# Designing a minibinder for a YkgJ family protein

The target is a YkgJ family cysteine cluster protein from Desulfuromonadia.

Target sequence: MHHHRQQLWQQIVTEVQEHYQNLGQDEKDWLSPKLSAIADLQGRLNDLFVTADGEHHCRACAGGCCHAGHNHMTLVNLLHYVARQQPLPAPDFRQSCPFLGAQGCLLPPSRRPYNCISFNCDIIESCWSDADLKQFYRIESELRRHYLTLARRYAGAAMTGLLLQYARLQGRSFFYLLPATKPKDLCHDDLEF

Starting binder sequence: MTLEEFAEQSKNGKYAETVLFFYQLMTGEASFEDYDDFMFTSPYEDRKALIEAEMEAHRRGLI

Predicted starting complex, target first:
């Protein structure tokens, strides 16, 4: 029910704001450059999307893939707003994607969910040269490493969207520090043409 | 059509393991930790296939 999701979302935003404010300055200083690196890499992914004339193609299909987007927003994405004390666009949970406006996505590319910025339909991929596709894989792999760094540190920083991740916290802070684990290597995607 | 039937129809396809994983996520047989591991360690085409399975299930009204 969209009223339940709206209330849950407002509670999540309030708690993230509170938990973030309670972080020590050293932790905020550690986190800030990680968020900036993510935003910069997502901007570079968007530059590749633009070279494929992606905005035109997505307007023509009326954002068909956005229908899966109701729970893609993660802690990392919300932190771009919370850490900078900036207002998040108001979501509309009556829609399949709560951040889809009349003119397209309400979120700038640098602040979009990972699943949104990293997903390319076959139309977009067919417009890229081999070099563009290799650059996409390189940037996307680096972006995933930054998301992984945060997901390994904070219980709230999973790739699962915040509407579901909140229940999984079971009352813990979004910034609850996870135990150290041995790193796993990311899968290094190669272009196969 | 049910979500189980959707997953069964894909059983012999190229991405059968990914569609089974999608079903397991929707039923609770796979955890959200399993989802995170999948997203960080799986090849791009498998991650893309998971998103496409979600989109198709949504289009069919299964989720």
């Amino acid at each position: 029910m969209h009223h339940h999701r709206q209330q849950l979302w407002q509670q999540i935003v309030t708690e993230v704001q509170e938990h973030y404010q309670n972080l020590g300055q050293d932790e905020k200083d550690w986190l800030s450059p990680k968020l900036s690196a993510i935003a910069d890499l997502q901007g570079r992914l968007n530059d590749l999307f633009v070279t494929a004339d992606g905005e035109h193609h997505c307007r023509a299909c009326a954002g068909g893939c956005c229908h899966a987007g109701h729970n893609h927003m993660t802690l990392v994405n919300l932190l771009h707003y919370v850490a900078r004390q900036q207002p998040l666009p108001a979501p509309d949970f009556r829609q399949s994607c709560p951040f889809l406006g009349a003119q397209g996505c309400l979120l700038p590319p640098s602040r979009r969910p990972y699943n949104c910025i990293s997903f390319n339909c076959d139309i977009i991929e067919s417009c890229w040269s081999d070099a563009d596709l290799k650059q996409f894989y390189r940037i996307e792999s680096e972006l995933r490493r930054h998301y992984l760094t945060l997901a390994r540190r904070y219980a709230g920083a999973a790739m699962t969207g915040l509407l579901l991740q909140y229940a999984r916290l079971q009352g813990r802070s979004f910034f609850y520090l996870l135990p150290a684990t041995k790193p796993k290597d990311l899968c290094h995607d190669d272009l196969e043409f | 059509m049910t979500l189980e039937e959707f997953a069964e129809q894909s059983k012999n396809g190229k991405y059968a393991e990914t569609v089974l994983f999608f079903y397991q996520l929707m039923t609770g047989e796979a955890s959200f930790e399993d989802y995170d591991d999948f997203m960080f360690t799986s090849p791009y085409e498998d991650r893309k296939a998971l998103i496409e399975a979600e989109m198709e299930a949504h289009r069919r009204g299964l989720i």

All structures and binding effects here are inferred by computation, not observed.

## Step 1: Tyr44→Leu

Q: What does Tyr44→Leu, in the binder's fourth helix, do to the starting design?

A: Computed binding goes down. Tyr44 hydrogen-bonds to the target's Glu125 and Asn120 backbone and lies against Phe136 and Tyr137. Leucine, with no ring or hydroxyl, keeps only Tyr137. The binder's Lys48 also loses its salt bridge to the target's Asp122, which may contribute. The substitution is dropped.

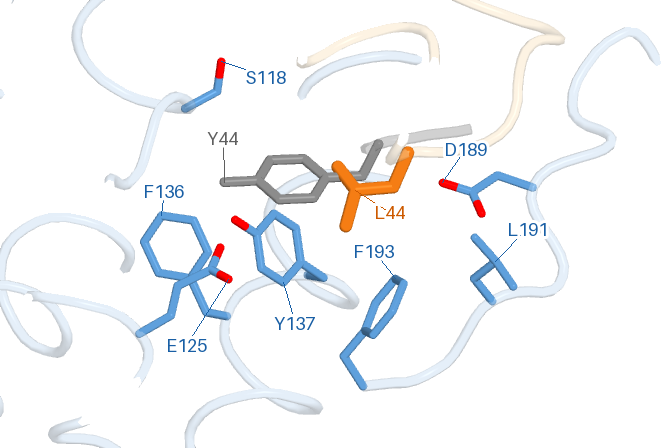
Tyr44→Leu near the target's Glu125, Phe136 and Tyr137, with the old side chain gray, the new one orange and target residues blue. These views use one predicted model apiece and draw its polar contacts as dashes; the text counts only contacts that most of the models share.

## Step 2: Lys48→Phe/Glu52→Phe

Q: How does the binder fare with Lys48→Phe/Glu52→Phe, both in helix 4?

A: The pair is computed to be strongly unfavorable and is discarded. Both original residues rest on the target's Phe119, and Lys48 forms salt bridges with Asp122 and Glu125. Phenylalanines cannot pair with those acids and may crowd the site, but no reliable complex is predicted to show which matters.

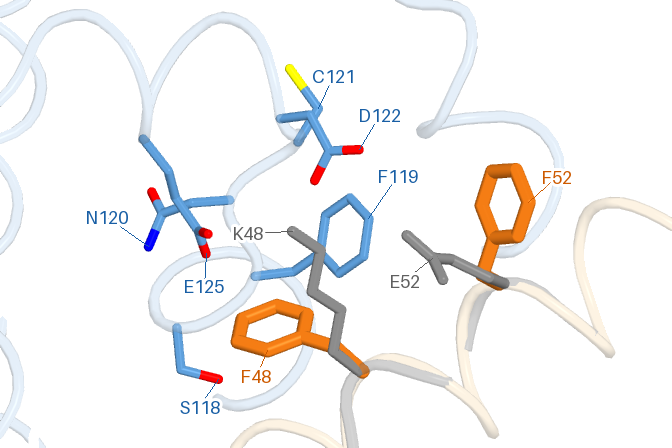
Lys48→Phe/Glu52→Phe laid onto the earlier design's pose, near the target's Phe119, Asp122 and Glu125.

## Step 3: Tyr44→Val

Q: What happens with Tyr44→Val?

A: Computed binding stays about level, and the starting design is kept. Like leucine, valine touches only the target's Tyr137. Losing the tyrosine's hydrogen bonds therefore cannot by itself explain step 1. The Lys48 salt bridge to the target's Asp122 survives here, but the contacts do not settle why the two variants differ.

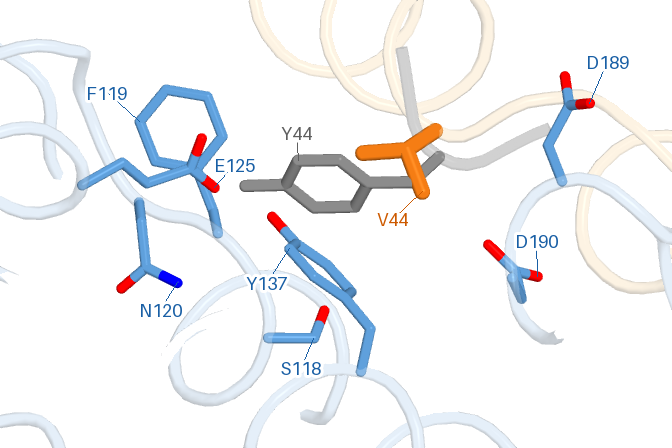
Tyr44→Val beside the target's Asn120, Glu125 and Tyr137.

## Step 4: Met39→Arg/Pro43→Val/Glu52→Arg

Q: What follows from Met39→Arg/Pro43→Val/Glu52→Arg?

A: Computed binding falls sharply, and none is kept. Originally, Met39 in helix 3 meets the target's Tyr114, Pro43 in the following loop meets Cys187, and Glu52 meets Phe119. Putting a charge at a packing site or changing the loop's shape could hurt, but the variant's placement is uncertain and no substitution is isolated.

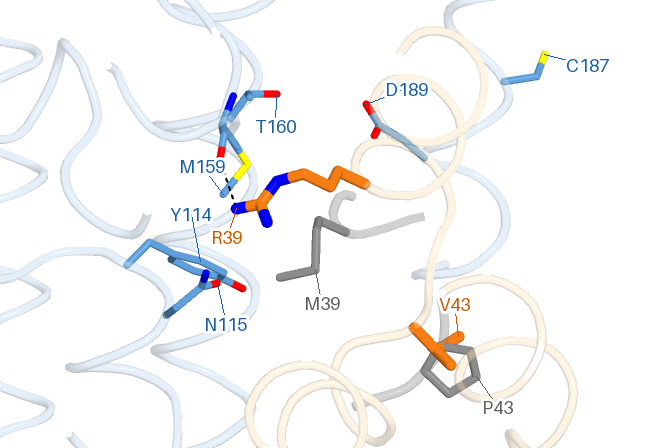
Met39→Arg/Pro43→Val near the target's Tyr114, Met159 and Cys187.

## Step 5: Lys48→His

Q: How does Lys48→His compare with the starting design?

A: It is computed to be roughly neutral and is not adopted. Histidine keeps the packing on the target's Phe119 and the hydrogen bond to the Asn120 backbone, but gives up the salt bridges to Asp122 and Glu125. This suggests that position 48 can do without a full positive charge.

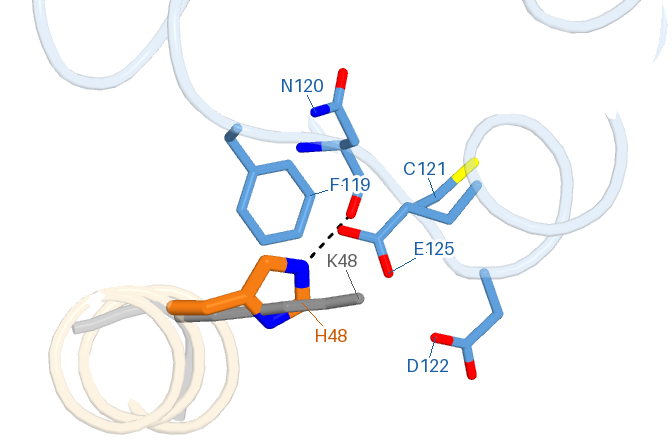
Lys48→His among the target's Phe119, Asn120, Asp122 and Glu125.

## Step 6: Phe40→Ile/Pro43→Ser

Q: What is the effect of Phe40→Ile/Pro43→Ser?

A: The combination is computed to be highly unfavorable and is set aside. Phe40, in helix 3, fills a hydrophobic patch formed by the target's Tyr147, Leu148, Ala151 and Met159. Isoleucine may cover it poorly, while serine could loosen the loop. With no dependable model of the complex, both remain guesses.

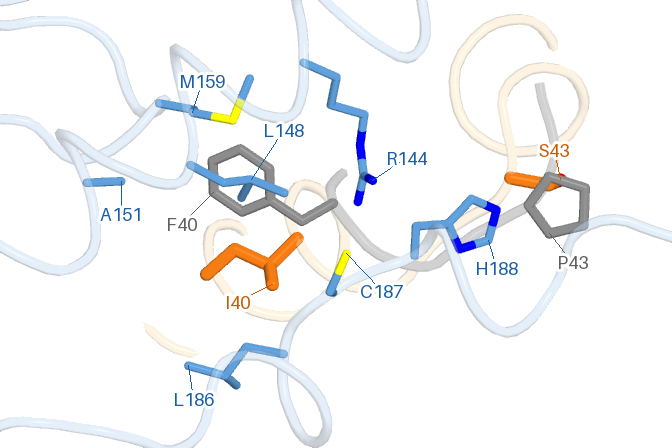
Phe40→Ile/Pro43→Ser near the target's Leu148, Ala151, Met159 and Cys187.

## Step 7: Asp36→Tyr

Q: What does Asp36→Tyr do in helix 3?

A: Computed binding drops steeply, so aspartate stays. Asp36 hydrogen-bonds to the target's backbone at Met159 and Thr160 and forms a salt bridge with Arg168. The variant cannot be placed reliably, but a bulky, neutral ring is probably a poor substitute for a compact carboxylate against this loop.

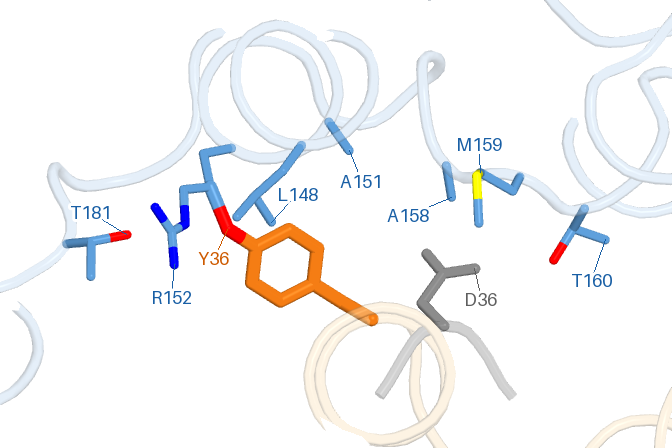
Asp36→Tyr beside the target's Ala158, Met159 and Thr160.

## Step 8: Asp37→Arg

Q: And Asp37→Arg, one position along?

A: Computed binding goes up, making this the best design so far. Asp37 only grazes the target's Lys184, and arginine finds no lasting partner. The contacts do not explain the gain, which might reflect altered charge balance within the binder. Arg37 is carried forward.

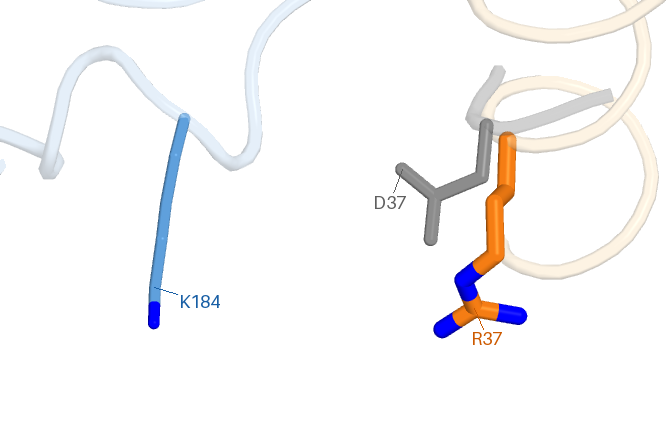
Asp37→Arg near the target's Lys184.

## Step 9: Phe40→Tyr/Glu45→Leu/Lys48→Leu

Q: How does the best design so far respond to Phe40→Tyr/Glu45→Leu/Lys48→Leu?

A: Computed binding goes far down, and all three are dropped. Tyrosine would bring a hydroxyl to the hydrophobic patch. The leucines cannot reproduce Glu45's hydrogen bond to the target's Tyr137 or Lys48's to the Asn120 backbone. No trustworthy complex emerges, and the causes cannot be separated.

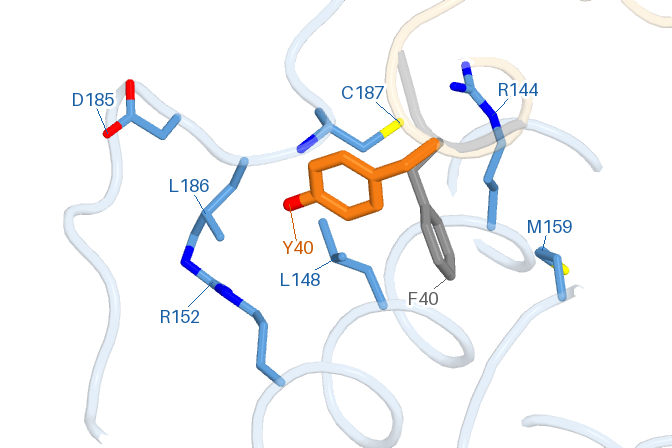
Phe40→Tyr laid onto the earlier design's pose, near the target's Arg144, Leu148 and Met159.

## Step 10: Phe40→Val/Tyr44→Phe

Q: What comes of Phe40→Val/Tyr44→Phe?

A: This pair is computed to be very unfavorable and is not kept. Valine offers the target's Leu148 and Met159 much less surface, and Phe44 lacks the hydroxyl that bonds to Glu125. Since step 3 tolerates losing that hydroxyl, position 40 is the likelier cause, though the binding geometry is unresolved and neither is tested alone.

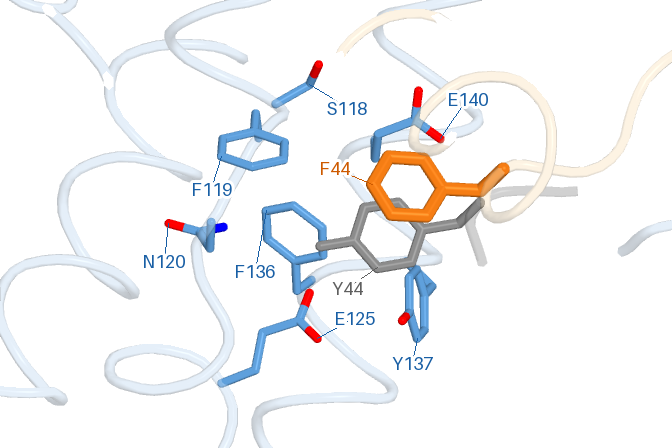
Tyr44→Phe near the target's Glu125, Phe136 and Tyr137.

## Step 11: Met39→Trp

Q: What does Met39→Trp do?

A: It is computed to be unfavorable, so methionine remains. Tryptophan keeps the contacts with the target's Tyr114 and Met159 and adds Asn115, while the binder's Ile51 loses touch with Asn115. The rigid ring may fit less comfortably than a flexible chain, despite its wider reach.

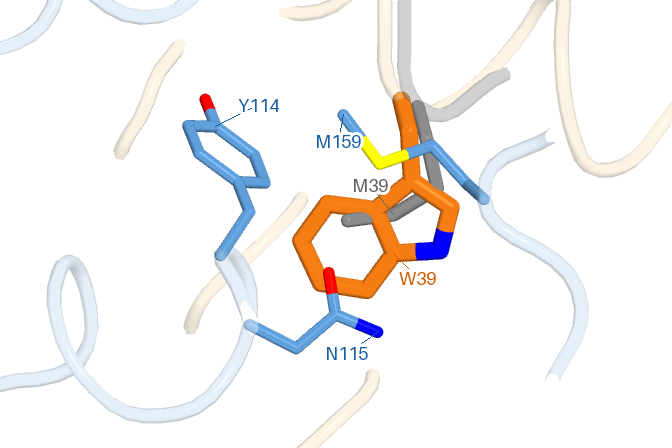
Met39→Trp against the target's Tyr114, Asn115 and Met159.

## Step 12: Phe32→Tyr

Q: How does Phe32→Tyr, in helix 3, affect the design?

A: Computed binding is essentially unchanged, and Phe32 stays. Either ring rests on the target's Thr160, Leu164 and Arg168. The added hydroxyl seems to be accommodated without gaining a partner.

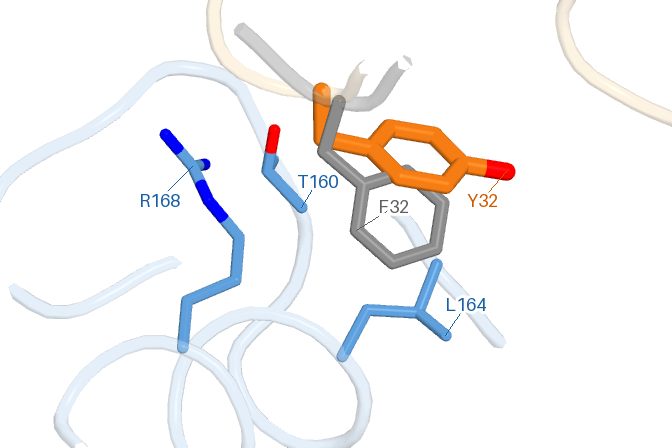
Phe32→Tyr against the target's Thr160, Leu164 and Arg168.

## Step 13: Thr18→Ile/Ile51→Leu

Q: What is the result of Thr18→Ile/Ile51→Leu?

A: The pair is computed to be favorable, and both join the best design so far. Position 18, in helix 2, makes no persistent target contact with either residue. Leu51 keeps the target's Phe119 but loses Asn115 in this model. The contacts do not account for the gain. Leucine's greater preference for helices or better packing within the binder might, but neither substitution can be credited alone.

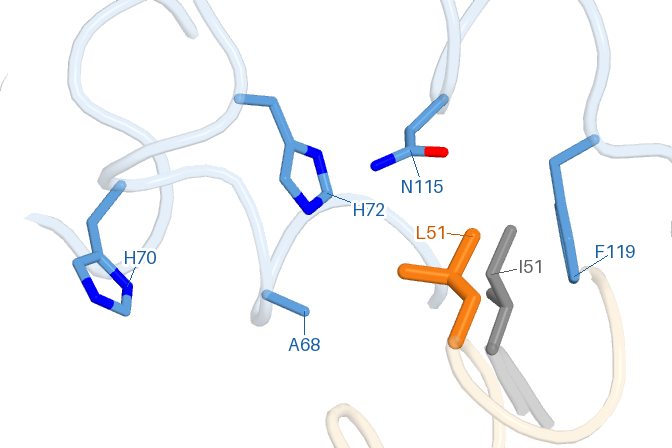
Ile51→Leu near the target's Asn115 and Phe119.

## Step 14: Phe40→Leu/Arg47→Ala

Q: What happens with Phe40→Leu/Arg47→Ala?

A: Computed binding declines sharply, and both are discarded. Leu40 still meets the target's Leu148 and Met159 but no longer Tyr147 or Ala151. In helix 4, Ala47 loses arginine's salt bridge to the target's Glu140 and hydrogen bond to Tyr114. Either loss could be responsible.

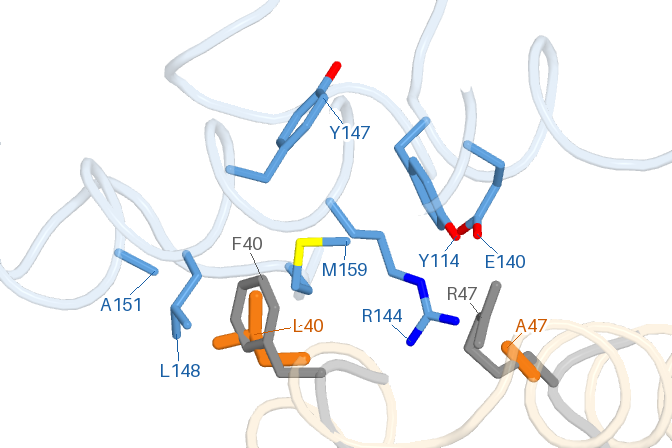
Phe40→Leu/Arg47→Ala among the target's Tyr114, Glu140, Tyr147 and Leu148.

## Step 15: Phe40→Leu

Q: What does Phe40→Leu do alone?

A: It too is computed to be strongly unfavorable, so Phe40 stays. Leucine again misses the target's Tyr147 and Ala151, and the binder's Met39 slips off Tyr114. The patch apparently needs the ring's breadth as well as its hydrophobicity. This substitution suffices for a large loss, leaving Arg47's importance open.

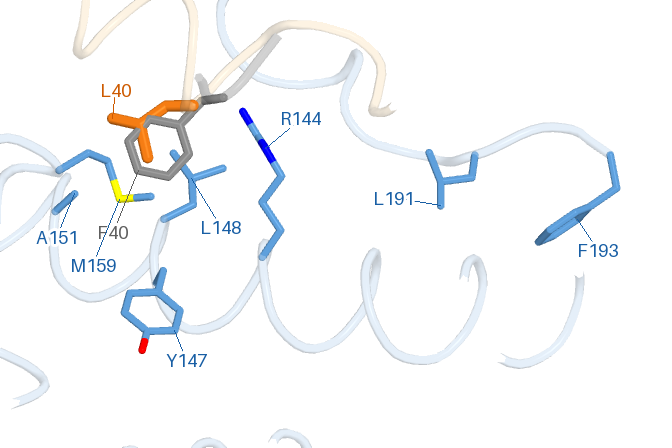
Phe40→Leu beside the target's Tyr147, Leu148, Ala151 and Met159.

## Step 16: Tyr35→Gln/Tyr44→Met

Q: How does Tyr35→Gln/Tyr44→Met fare?

A: Computed binding goes down steeply, and neither is retained. Tyr35, in helix 3, hydrogen-bonds to the target's Asn115 and lies on Met159 and Thr160, whereas glutamine only bonds to Thr160. Met44 keeps just Tyr137. The binder shifts position, and its Phe40 loses the target's Ala151. Removing both rings may unsettle the fit, but their shares are unknown.

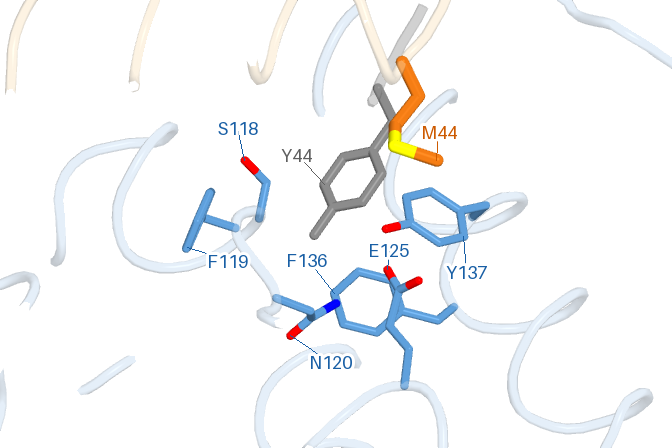
Tyr44→Met near the target's Asn120, Glu125, Phe136 and Tyr137.

## Step 17: Ser10→Arg/Glu54→Leu/Met55→Ile

Q: What follows from Ser10→Arg/Glu54→Leu/Met55→Ile?

A: Computed binding rises, and all three are kept. Position 10, in helix 1, has no stable target contact before or after. In helix 4, Glu54 merely brushes the target's His70 and His72, whereas Leu54 settles on Ala68. Ile55 gives up Ala68 but keeps Cys65 and Phe119. The binder's His58 gains a hydrogen bond to the target's His67, and Arg59 packs against that same residue. A snugger fit along this loop is plausible, though no substitution is isolated.

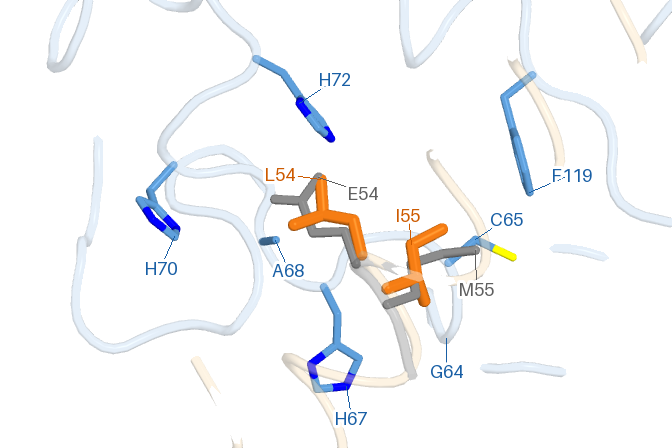
Glu54→Leu/Met55→Ile near the target's Cys65, His67, Ala68 and Phe119.

## The final design

The best design overall carries Ser10→Arg/Thr18→Ile/Asp37→Arg/Ile51→Leu/Glu54→Leu/Met55→Ile. Its computed binding is far better than the starting design's, and its interface is predicted with confidence.

Final binder sequence: MTLEEFAEQRKNGKYAEIVLFFYQLMTGEASFEDYDRFMFTSPYEDRKALLEALIEAHRRGLI

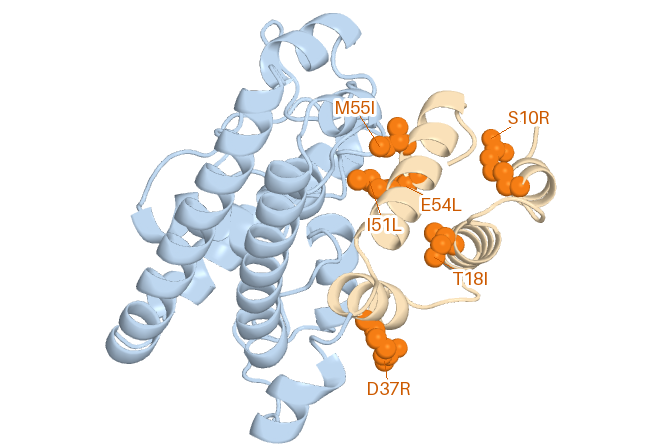
The whole final complex, with the target pale blue, the binder pale orange and the side chains that differ from the start as orange spheres.

## What this target wants from a binder

In binder helix 3, the predictions favor phenylalanine at 40 for the target's hydrophobic patch around Leu148, and aspartate at 36 for its Met159 and Thr160 backbone and Arg168. Flexible methionine suits 39, and either phenylalanine or tyrosine serves at 32. Tyr35 links the target's Asn115 and Met159, though it is never tested alone.

In helix 4, they favor a residue at 48 that can both pack on the target's Phe119 and hydrogen-bond to Asn120, such as lysine or histidine. Tyrosine at 44 reaches the target's Glu125 and Tyr137, although valine does about as well. Arg47 pairs with the target's Glu140, with unproven benefit. Aliphatic side chains at 51, 54 and 55 cover the target's Phe119, Ala68 and Cys65 in the best design, and positions off the interface, such as 37, can also improve computed binding.

The predictions argue against shrinking Phe40, putting tyrosine at 36 or tryptophan at 39, using leucine at 44, and replacing both Tyr35 and Tyr44.